Replacements in an antibody Fv designed against uL22

The target is the bacterial large ribosomal subunit protein uL22: MQAAAKLRFARISAQKGRLVADQIRGLPVEQALNILSFSNKKGADLMKKLLDSAIANAENNEGADIDELKVASVMVDEGPTMKRIRARAKGRAARILKRTSHFTVIVSDK

The starting Fv has a heavy chain (HC) and a light chain (LC), each numbered sequentially: VH: QVQLVQSGAEVKKPGASVKVSCKASGYLFDYYPIHWVRQAPGQRPEWMGWIKPKSGETKYSQKFQDRVNLTRDTSASTVFMELINLRFEDTAIYYCIRGKSFNPWGQGTLVTVSS VL: EIVLTQSPLSLPVTLGQPASISCRSSQDLENKNGYIFLNWFQQRPGQSPRRLIYKASKRSSGVPDRFSGSGSGTDFTLRISRVEAEDIGVYYCMQSYEDPATFGQGTRLEIK

Predicted structure:
Amino acid sequence: MQAAAKLRFARISAQKGRLVADQIRGLPVEQALNILSFSNKKGADLMKKLLDSAIANAENNEGADIDELKVASVMVDEGPTMKRIRARAKGRAARILKRTSHFTVIVSDK
Amino acid sequence: QVQLVQSGAEVKKPGASVKVSCKASGYLFDYYPIHWVRQAPGQRPEWMGWIKPKSGETKYSQKFQDRVNLTRDTSASTVFMELINLRFEDTAIYYCIRGKSFNPWGQGTLVTVSS
Amino acid sequence: EIVLTQSPLSLPVTLGQPASISCRSSQDLENKNGYIFLNWFQQRPGQSPRRLIYKASKRSSGVPDRFSGSGSGTDFTLRISRVEAEDIGVYYCMQSYEDPATFGQGTRLEIK
Repeated sequence: MQAAAKLRFARISAQKGRLVADQIRGLPVEQALNILSFSNKKGADLMKKLLDSAIANAENNEGADIDELKVASVMVDEGPTMKRIRARAKGRAARILKRTSHFTVIVSDK
Repeated sequence: QVQLVQSGAEVKKPGASVKVSCKASGYLFDYYPIHWVRQAPGQRPEWMGWIKPKSGETKYSQKFQDRVNLTRDTSASTVFMELINLRFEDTAIYYCIRGKSFNPWGQGTLVTVSS
Repeated sequence: EIVLTQSPLSLPVTLGQPASISCRSSQDLENKNGYIFLNWFQQRPGQSPRRLIYKASKRSSGVPDRFSGSGSGTDFTLRISRVEAEDIGVYYCMQSYEDPATFGQGTRLEIK
């Protein structure tokens, strides 16, 4: 059995998202949740909410036992880059790039 | 190590009530419902209900819904089962159990109803 | 509610021999995704039940591989390939397909 959850347009670069993804890929979901709960990385909170959703989907829709779930797959894709203009001292303006990414988490009991 | 540790055995008179505690440790308390089951001497286990610790949502067996109340204290990782208006036939071992597939079981709490 | 009927209710077995316990459900326990919500528990004398098998055929962690579960539809079987003295106790099937969860009558395994 597999269940998935997706988070689109996460306010984090794909590169930073992949660092978080690598920490939890292949682990039992409880261990993954513990890692994410104690992580200082910005993407950890986002990933934890996503993993919570995947677990809930597995329980509600598929009847899975959370004890037997592992993080089967975590994928992070680049999303749109948003451009913002920020005023700087002395009359200057700077363009700031706000990268986004799309997270996909799949949990499985196999 | 996942554990469910229940409060100790109780002796009650008919018409009294009992409240059994079940303290969880070693796992993420909010992610698993806790079921309650009783087993009278020589009988098969009998399901009483469940509680979801995060929301407090409960569901009760029709047989017990008028007499059982399940509550939790999330700060203490503890659930409670209260059974009121006790009768002699309520003499049983009461178990708390984690999750949909019933793993693990608590050690059991013997409740004896006698006059 | 779903009724589970076990047979036999008493099962004397010689050490080292196989044992087999049947559980029949009053309805199909398979959901639309093909998962079967039939579980097996062992209750040793004086102890709380211990889960052996879940989803009809999956062995719980720490359960010896001499225990296996099989079956589909409404008919399920727990097999012990070689009975050991520590296997004495009562075995229950349980369905977790719907509330209320229900148990079979139990099968008492004895060494003769």

Every structure and effect on binding described here comes from computer prediction, not from measurement.

1. What does HC L28Y/K100D do to the starting design, our first template? HC L28 lies against target E30 and L33 and hydrogen-bonds to E30 through its backbone, while HC K100 rests on target G63. Predicted affinity falls sharply, and no reliable pose emerges. Tyrosine may be too bulky, or aspartate may be repelled by the acidic target surface around G63.

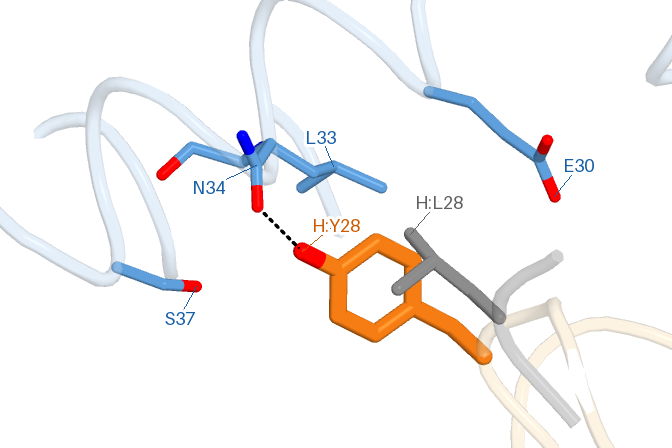
HC L28Y beside target E30, L33, N34 and S37, with the old side chain gray, the new one orange and target residues blue, as in all close-ups. These views use one predicted model apiece and draw its polar contacts as dashes; the text follows the consensus of the predictions, so the two can differ.

2. How does HC Y31E/LC F37Y fare? HC Y31 covers target L33, D52 and I66 and hydrogen-bonds to D52; LC F37 sits on target G63. The candidate ranks far lower, with its placement uncertain. Glutamate would bring a negative charge up to D52, a plausible cost, though the added LC hydroxyl could also matter.

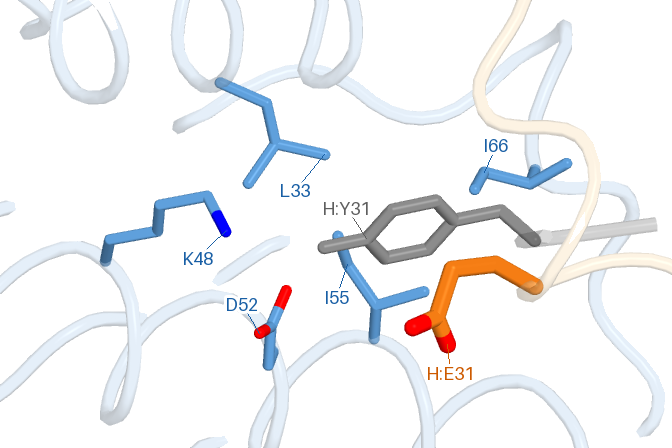
HC Y31E, overlaid on the template's pose, with target L33, K48, D52, I55 and I66.

3. What happens with HC L28H/Y31R? Both original residues, in CDR-H1, touch target L33, and HC Y31 also bonds to D52. The pair is predicted to be very harmful and yields no dependable pose. Arginine could in principle pair with D52, but these polar side chains may cover the greasy L33 poorly.

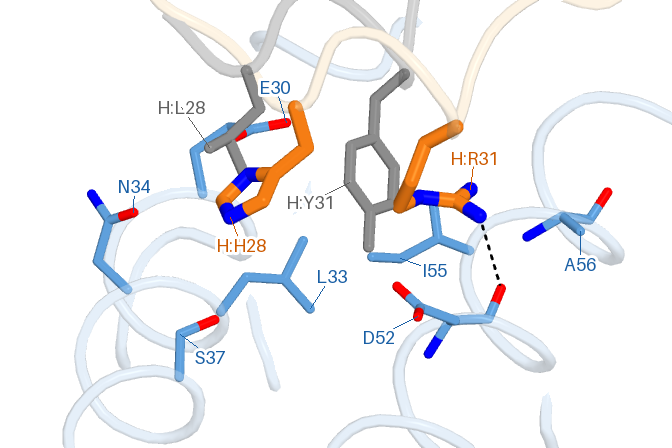
HC Y31R and L28H near target E30, L33, N34, D52 and I55.

4. Where does HC K100M/LC K58H rank? HC K100 leans on target G63, and LC K58 has no lasting contact. The candidate scores far below the template and cannot be placed with confidence. Removing positive charge near an acidic surface might hurt, but the original contacts offer little explanation.

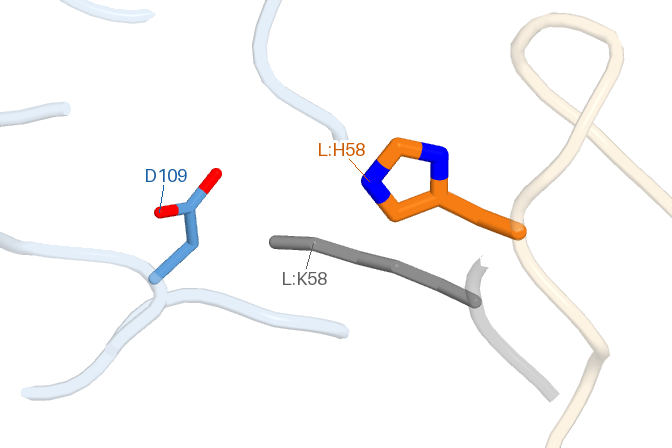
LC K58H with target D109.

5. What is the effect of HC L28T/R98N? HC L28 touches target E30 and L33, and HC R98, in CDR-H3, forms a salt bridge with target D67. Predicted affinity drops steeply, leaving the pose unresolved. Neutral asparagine cannot form that bridge and threonine offers less nonpolar surface, so either could be responsible.

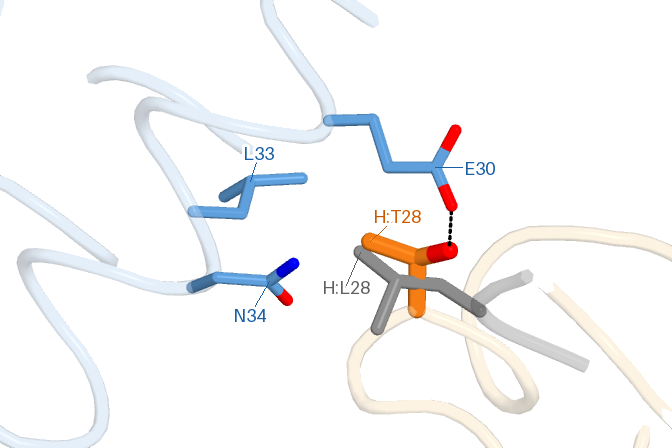
HC L28T with target E30, L33 and N34.

6. What follows from LC Y35N/F37P in CDR-L1? LC Y35 rests on target M1 and hydrogen-bonds to its backbone, while LC F37 meets target G63. This candidate is inferior by the score, and its binding mode is unclear. Losing both aromatic rings probably reduces packing, and proline may also distort the loop.

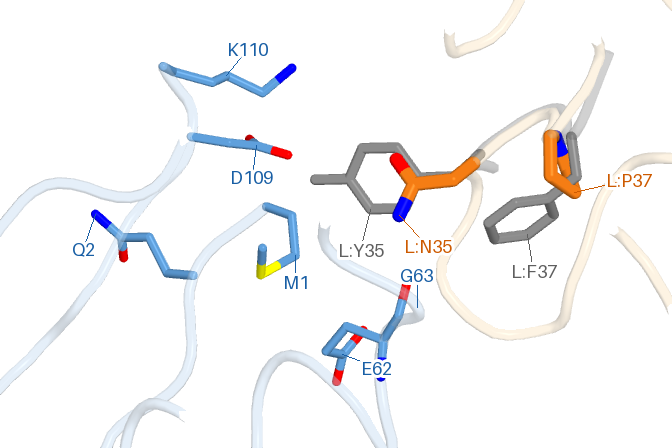
LC Y35N and F37P, overlaid on the template's pose, near target M1, E62, G63 and D109.

7. How does HC R98K/LC Y35H compare? The old residues supply the salt bridge to target D67 and the contact with target M1, respectively. Predicted affinity is about unchanged, and the template stays. HC K98 keeps the bridge, LC H35 hydrogen-bonds to target D109 in place of M1, and HC Y32 gains a bond to target E30. Preserving the charge and a hydrogen-bonding ring seems to be enough.

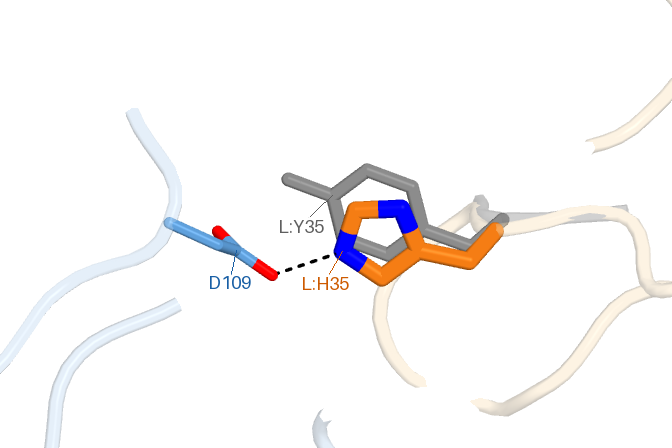
LC Y35H with target D109, the old binder overlaid on the new pose.

8. What comes of HC Y27H/Y31L? HC Y27 only grazes target E30, whereas HC Y31 engages target L33, D52 and I66. The pair is predicted to be harmless but brings no gain, so it is not kept. The pose shifts: HC H27 bonds to target N34 and touches S37 and F38, while HC L31 lies on target D52 and I55. New bonds to target E59 and E62 appear as those from HC L28 to E30 and HC Y32 to D67 vanish. Gains and losses appear to cancel.

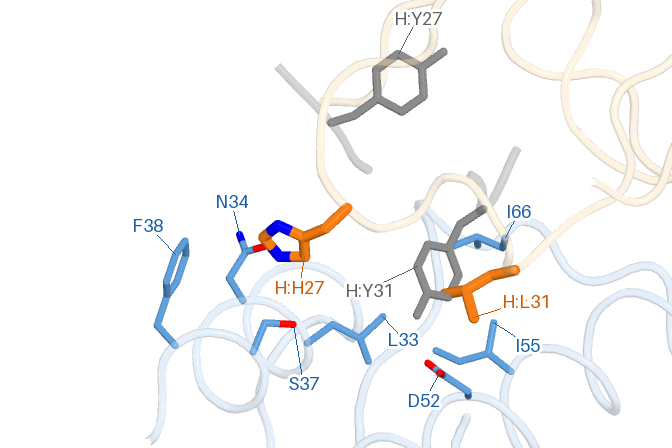
HC Y31L and Y27H near target L33, N34, S37, F38, D52 and I55.

9. What does HC S55N/K100T do? HC S55 has no persistent target contact, and HC K100 sits against target G63. Predicted affinity rises, and this candidate becomes the template. HC N55 still makes no regular contact, and HC T100 just brushes target A64 and D65. A compact side chain may suit this loop, but the contacts do not explain the gain or assign it to either replacement.

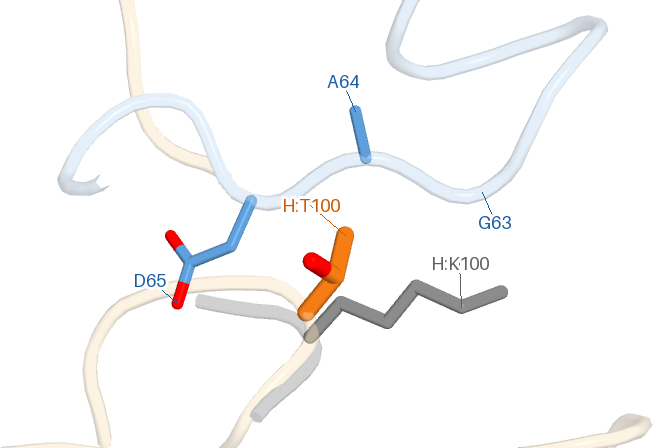
HC K100T with target G63, A64 and D65.

10. How does the new template respond to HC L28R/LC Y35F? HC L28 still meets target E30 and L33; LC Y35 touches target M1 and now bonds to D109 as well. The candidate ranks much lower and has no trustworthy pose. Phenylalanine lacks the hydroxyl for those hydrogen bonds, and charged arginine may be a poor neighbor for L33.

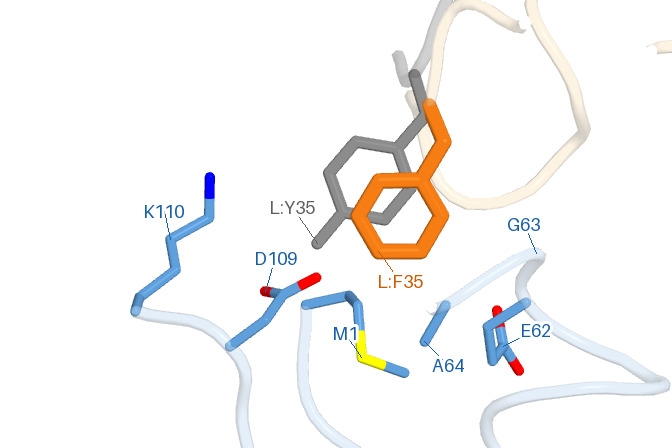
LC Y35F, overlaid on the template's pose, near target M1, E62, A64 and D109.

11. What about LC E30V/A101P? Neither original residue is in regular contact with the target. The candidate scores level with the template and is set aside. The new side chains also stay clear of the target, which probably accounts for the lack of effect.

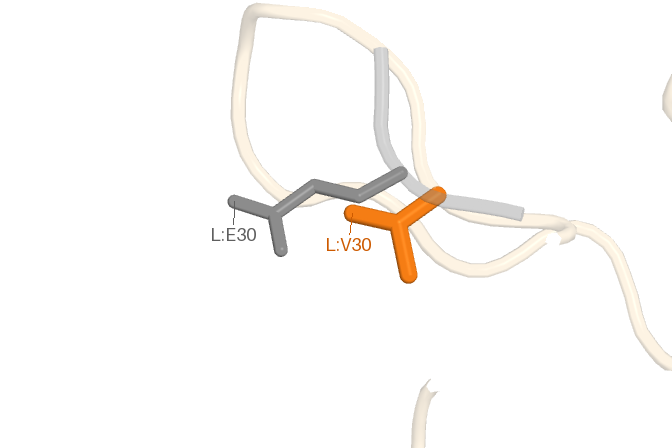
LC E30V, with no target residue close enough to draw.

12. How does HC Y31F/LC K55S rank? HC Y31 hydrogen-bonds to target D52, and in this template LC K55 forms a salt bridge with target E68. It falls far below the template by the score, with no settled pose. Each replacement removes a group that pairs with a target carboxylate, a likely cost that cannot be divided between them.

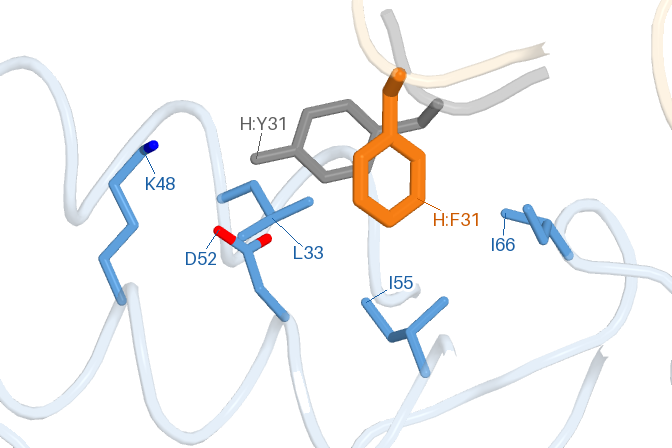
HC Y31F with target L33, K48, D52, I55 and I66.

13. What results from HC Y31T/LC N33E? HC Y31 spans target L33, D52 and I66, and LC N33 hydrogen-bonds to target E62. Predicted affinity falls a long way, and the docking is uncertain. Threonine is probably too short to cover the same patch, while glutamate would face the like charge of E62.

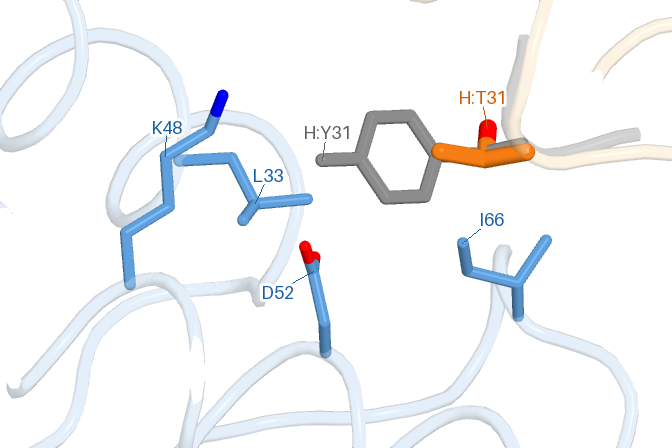
HC Y31T, overlaid on the template's pose, with target L33, K48, D52 and I66.

14. What does HC L28F/LC Y35F bring? The leucine lies on target E30 and L33, and the tyrosine bonds to target M1 and D109. The combination is predicted to be very harmful, and no convincing pose is found. The shared LC Y35F makes the missing hydroxyl a suspect here and in candidate 10, but both candidates also replace HC L28.

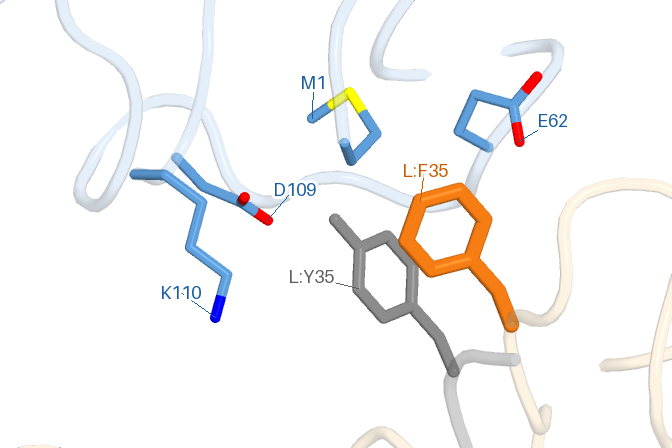
LC Y35F with target M1, E62, D109 and K110.

15. What is the outcome of HC Y32F/K54L? HC Y32 touches target I66 and D67 and hydrogen-bonds to D67; HC K54, in CDR-H2, forms a salt bridge with target D52. The candidate scores well below the template, by a large margin. HC F32 keeps only the I66 contact, and HC L54 loses touch with the target. The broken salt bridge is a plausible cause, as is a wholly nonpolar ring beside D67.

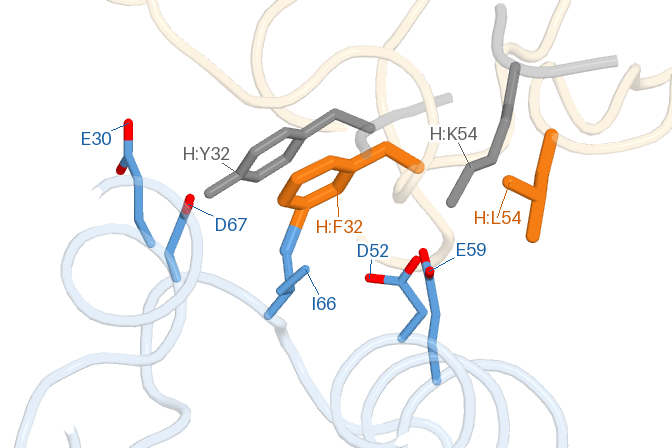
HC Y32F and K54L with target E30, D52, E59, I66 and D67.

16. How does HC R98I/T100Y perform? HC R98 pairs with target D67, while HC T100 lightly touches target A64 and D65. It ranks far lower, and its position on the target is in doubt. Isoleucine cannot balance the charge of D67, and tyrosine may crowd the target loop.

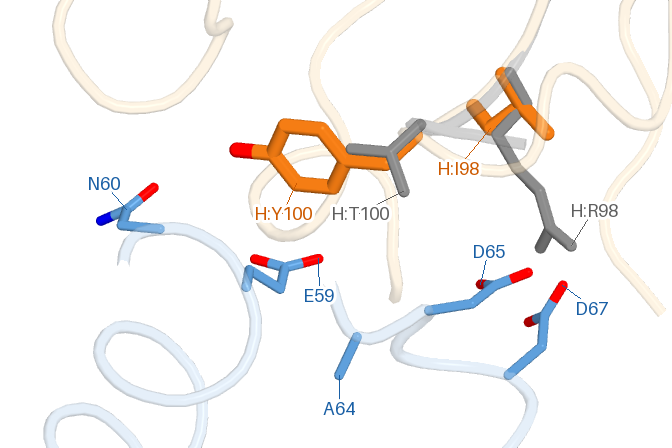
HC T100Y and R98I, overlaid on the template's pose, near target E59, A64, D65 and D67.

17. What happens with HC Y32H/LC E30V? HC Y32 rests on target I66 and D67 and bonds to D67, while LC E30 has no stable contact. Predicted affinity rises sharply, making this the template. HC H32 only skims target E30, I66 and D67, and LC V30 remains out of contact. Elsewhere, LC K32 gains a bond to the backbone of target N61, and LC Y35 settles against target A64. A smaller polar ring may let the Fv seat better. LC E30V brought no gain in candidate 11, which hints at the histidine, but neither replacement is tested alone.

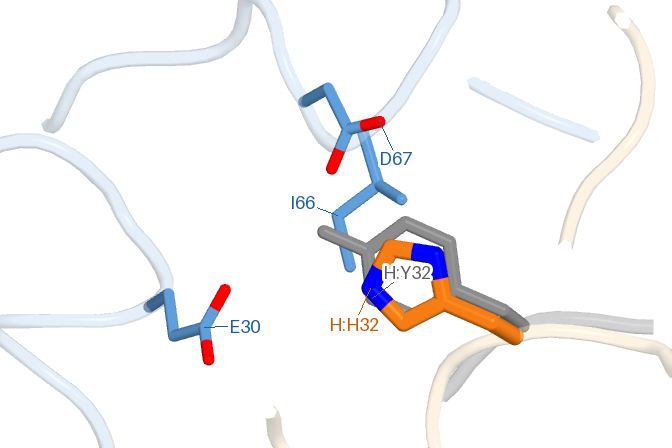
HC Y32H with target E30, I66 and D67.

18. How does HC L28Q/Y31I compare? HC L28 contacts target E30 and L33, and HC Y31 covers target L33, D52 and I66. The candidate is far inferior by the score. HC Q28 keeps the old contacts and adds bonds to target N34 and S37, but HC I31 loses I66 and the bond to D52. The pose shifts, and LC N31, K32 and N33 give up their bonds to the backbone of target E62 and N61. New contacts, including a salt bridge from LC R51 to target D65, apparently fail to compensate.

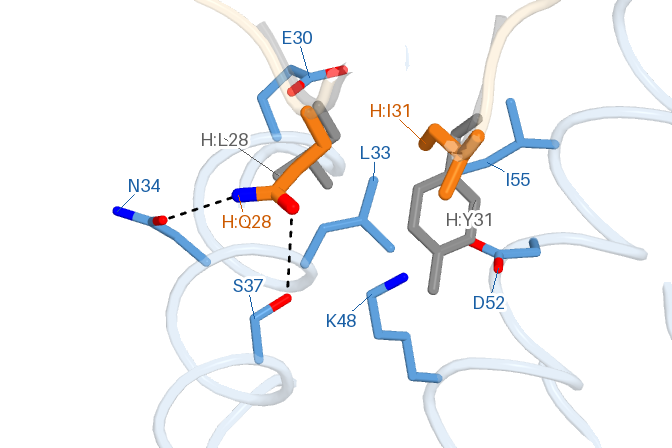
HC Y31I and L28Q near target E30, L33, N34, S37 and D52, the old binder overlaid on the new pose.

The best design overall is candidate 17, which carries HC Y32H/S55N/K100T and LC E30V and ranks far higher than the start, with a confidently predicted interface: VH: QVQLVQSGAEVKKPGASVKVSCKASGYLFDYHPIHWVRQAPGQRPEWMGWIKPKNGETKYSQKFQDRVNLTRDTSASTVFMELINLRFEDTAIYYCIRGTSFNPWGQGTLVTVSS VL: EIVLTQSPLSLPVTLGQPASISCRSSQDLVNKNGYIFLNWFQQRPGQSPRRLIYKASKRSSGVPDRFSGSGSGTDFTLRISRVEAEDIGVYYCMQSYEDPATFGQGTRLEIK

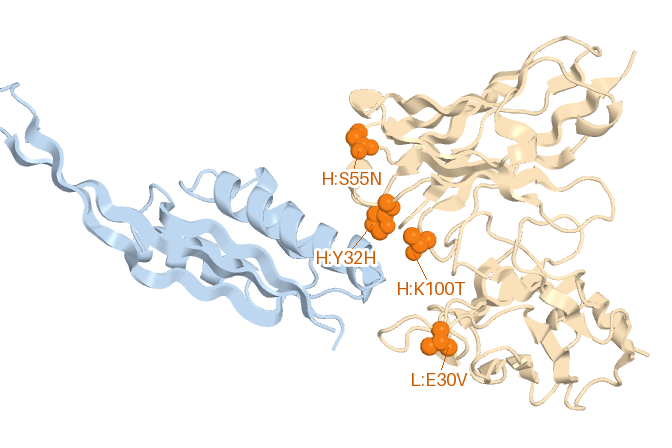
The final complex, with the target pale blue, the binder pale orange and side chains that differ from the start as orange spheres.

What does this target want from a binder? The predictions favor positive charges and hydrogen-bond donors facing its acidic residues: HC K54 at target D52, HC R98 (or lysine) at D67, and LC K55, K58 and Y54 at E68. LC N31, K32 and N33 hold the target backbone at N61 and E62, and LC F37 covers target G63. LC 35 appears to need a hydrogen-bonding ring, either tyrosine or histidine, toward target D109.

Around target L33, the predictions favor leucine at HC 28 and tyrosine at HC 31. Every candidate replacing HC L28 ranks far lower, and leucine is the only substitute tolerated at HC 31, alongside HC Y27H in a shifted pose. Histidine at HC 32 and threonine at HC 100 accompany the gains despite making only light contact.

The predictions argue against placing acidic side chains opposite this surface, removing salt bridges or tyrosine hydroxyls without a compensating contact, and accepting new bonds at the expense of the CDR-L1 hold on the target backbone. Because every candidate pairs its replacements, these preferences at single positions remain inferences.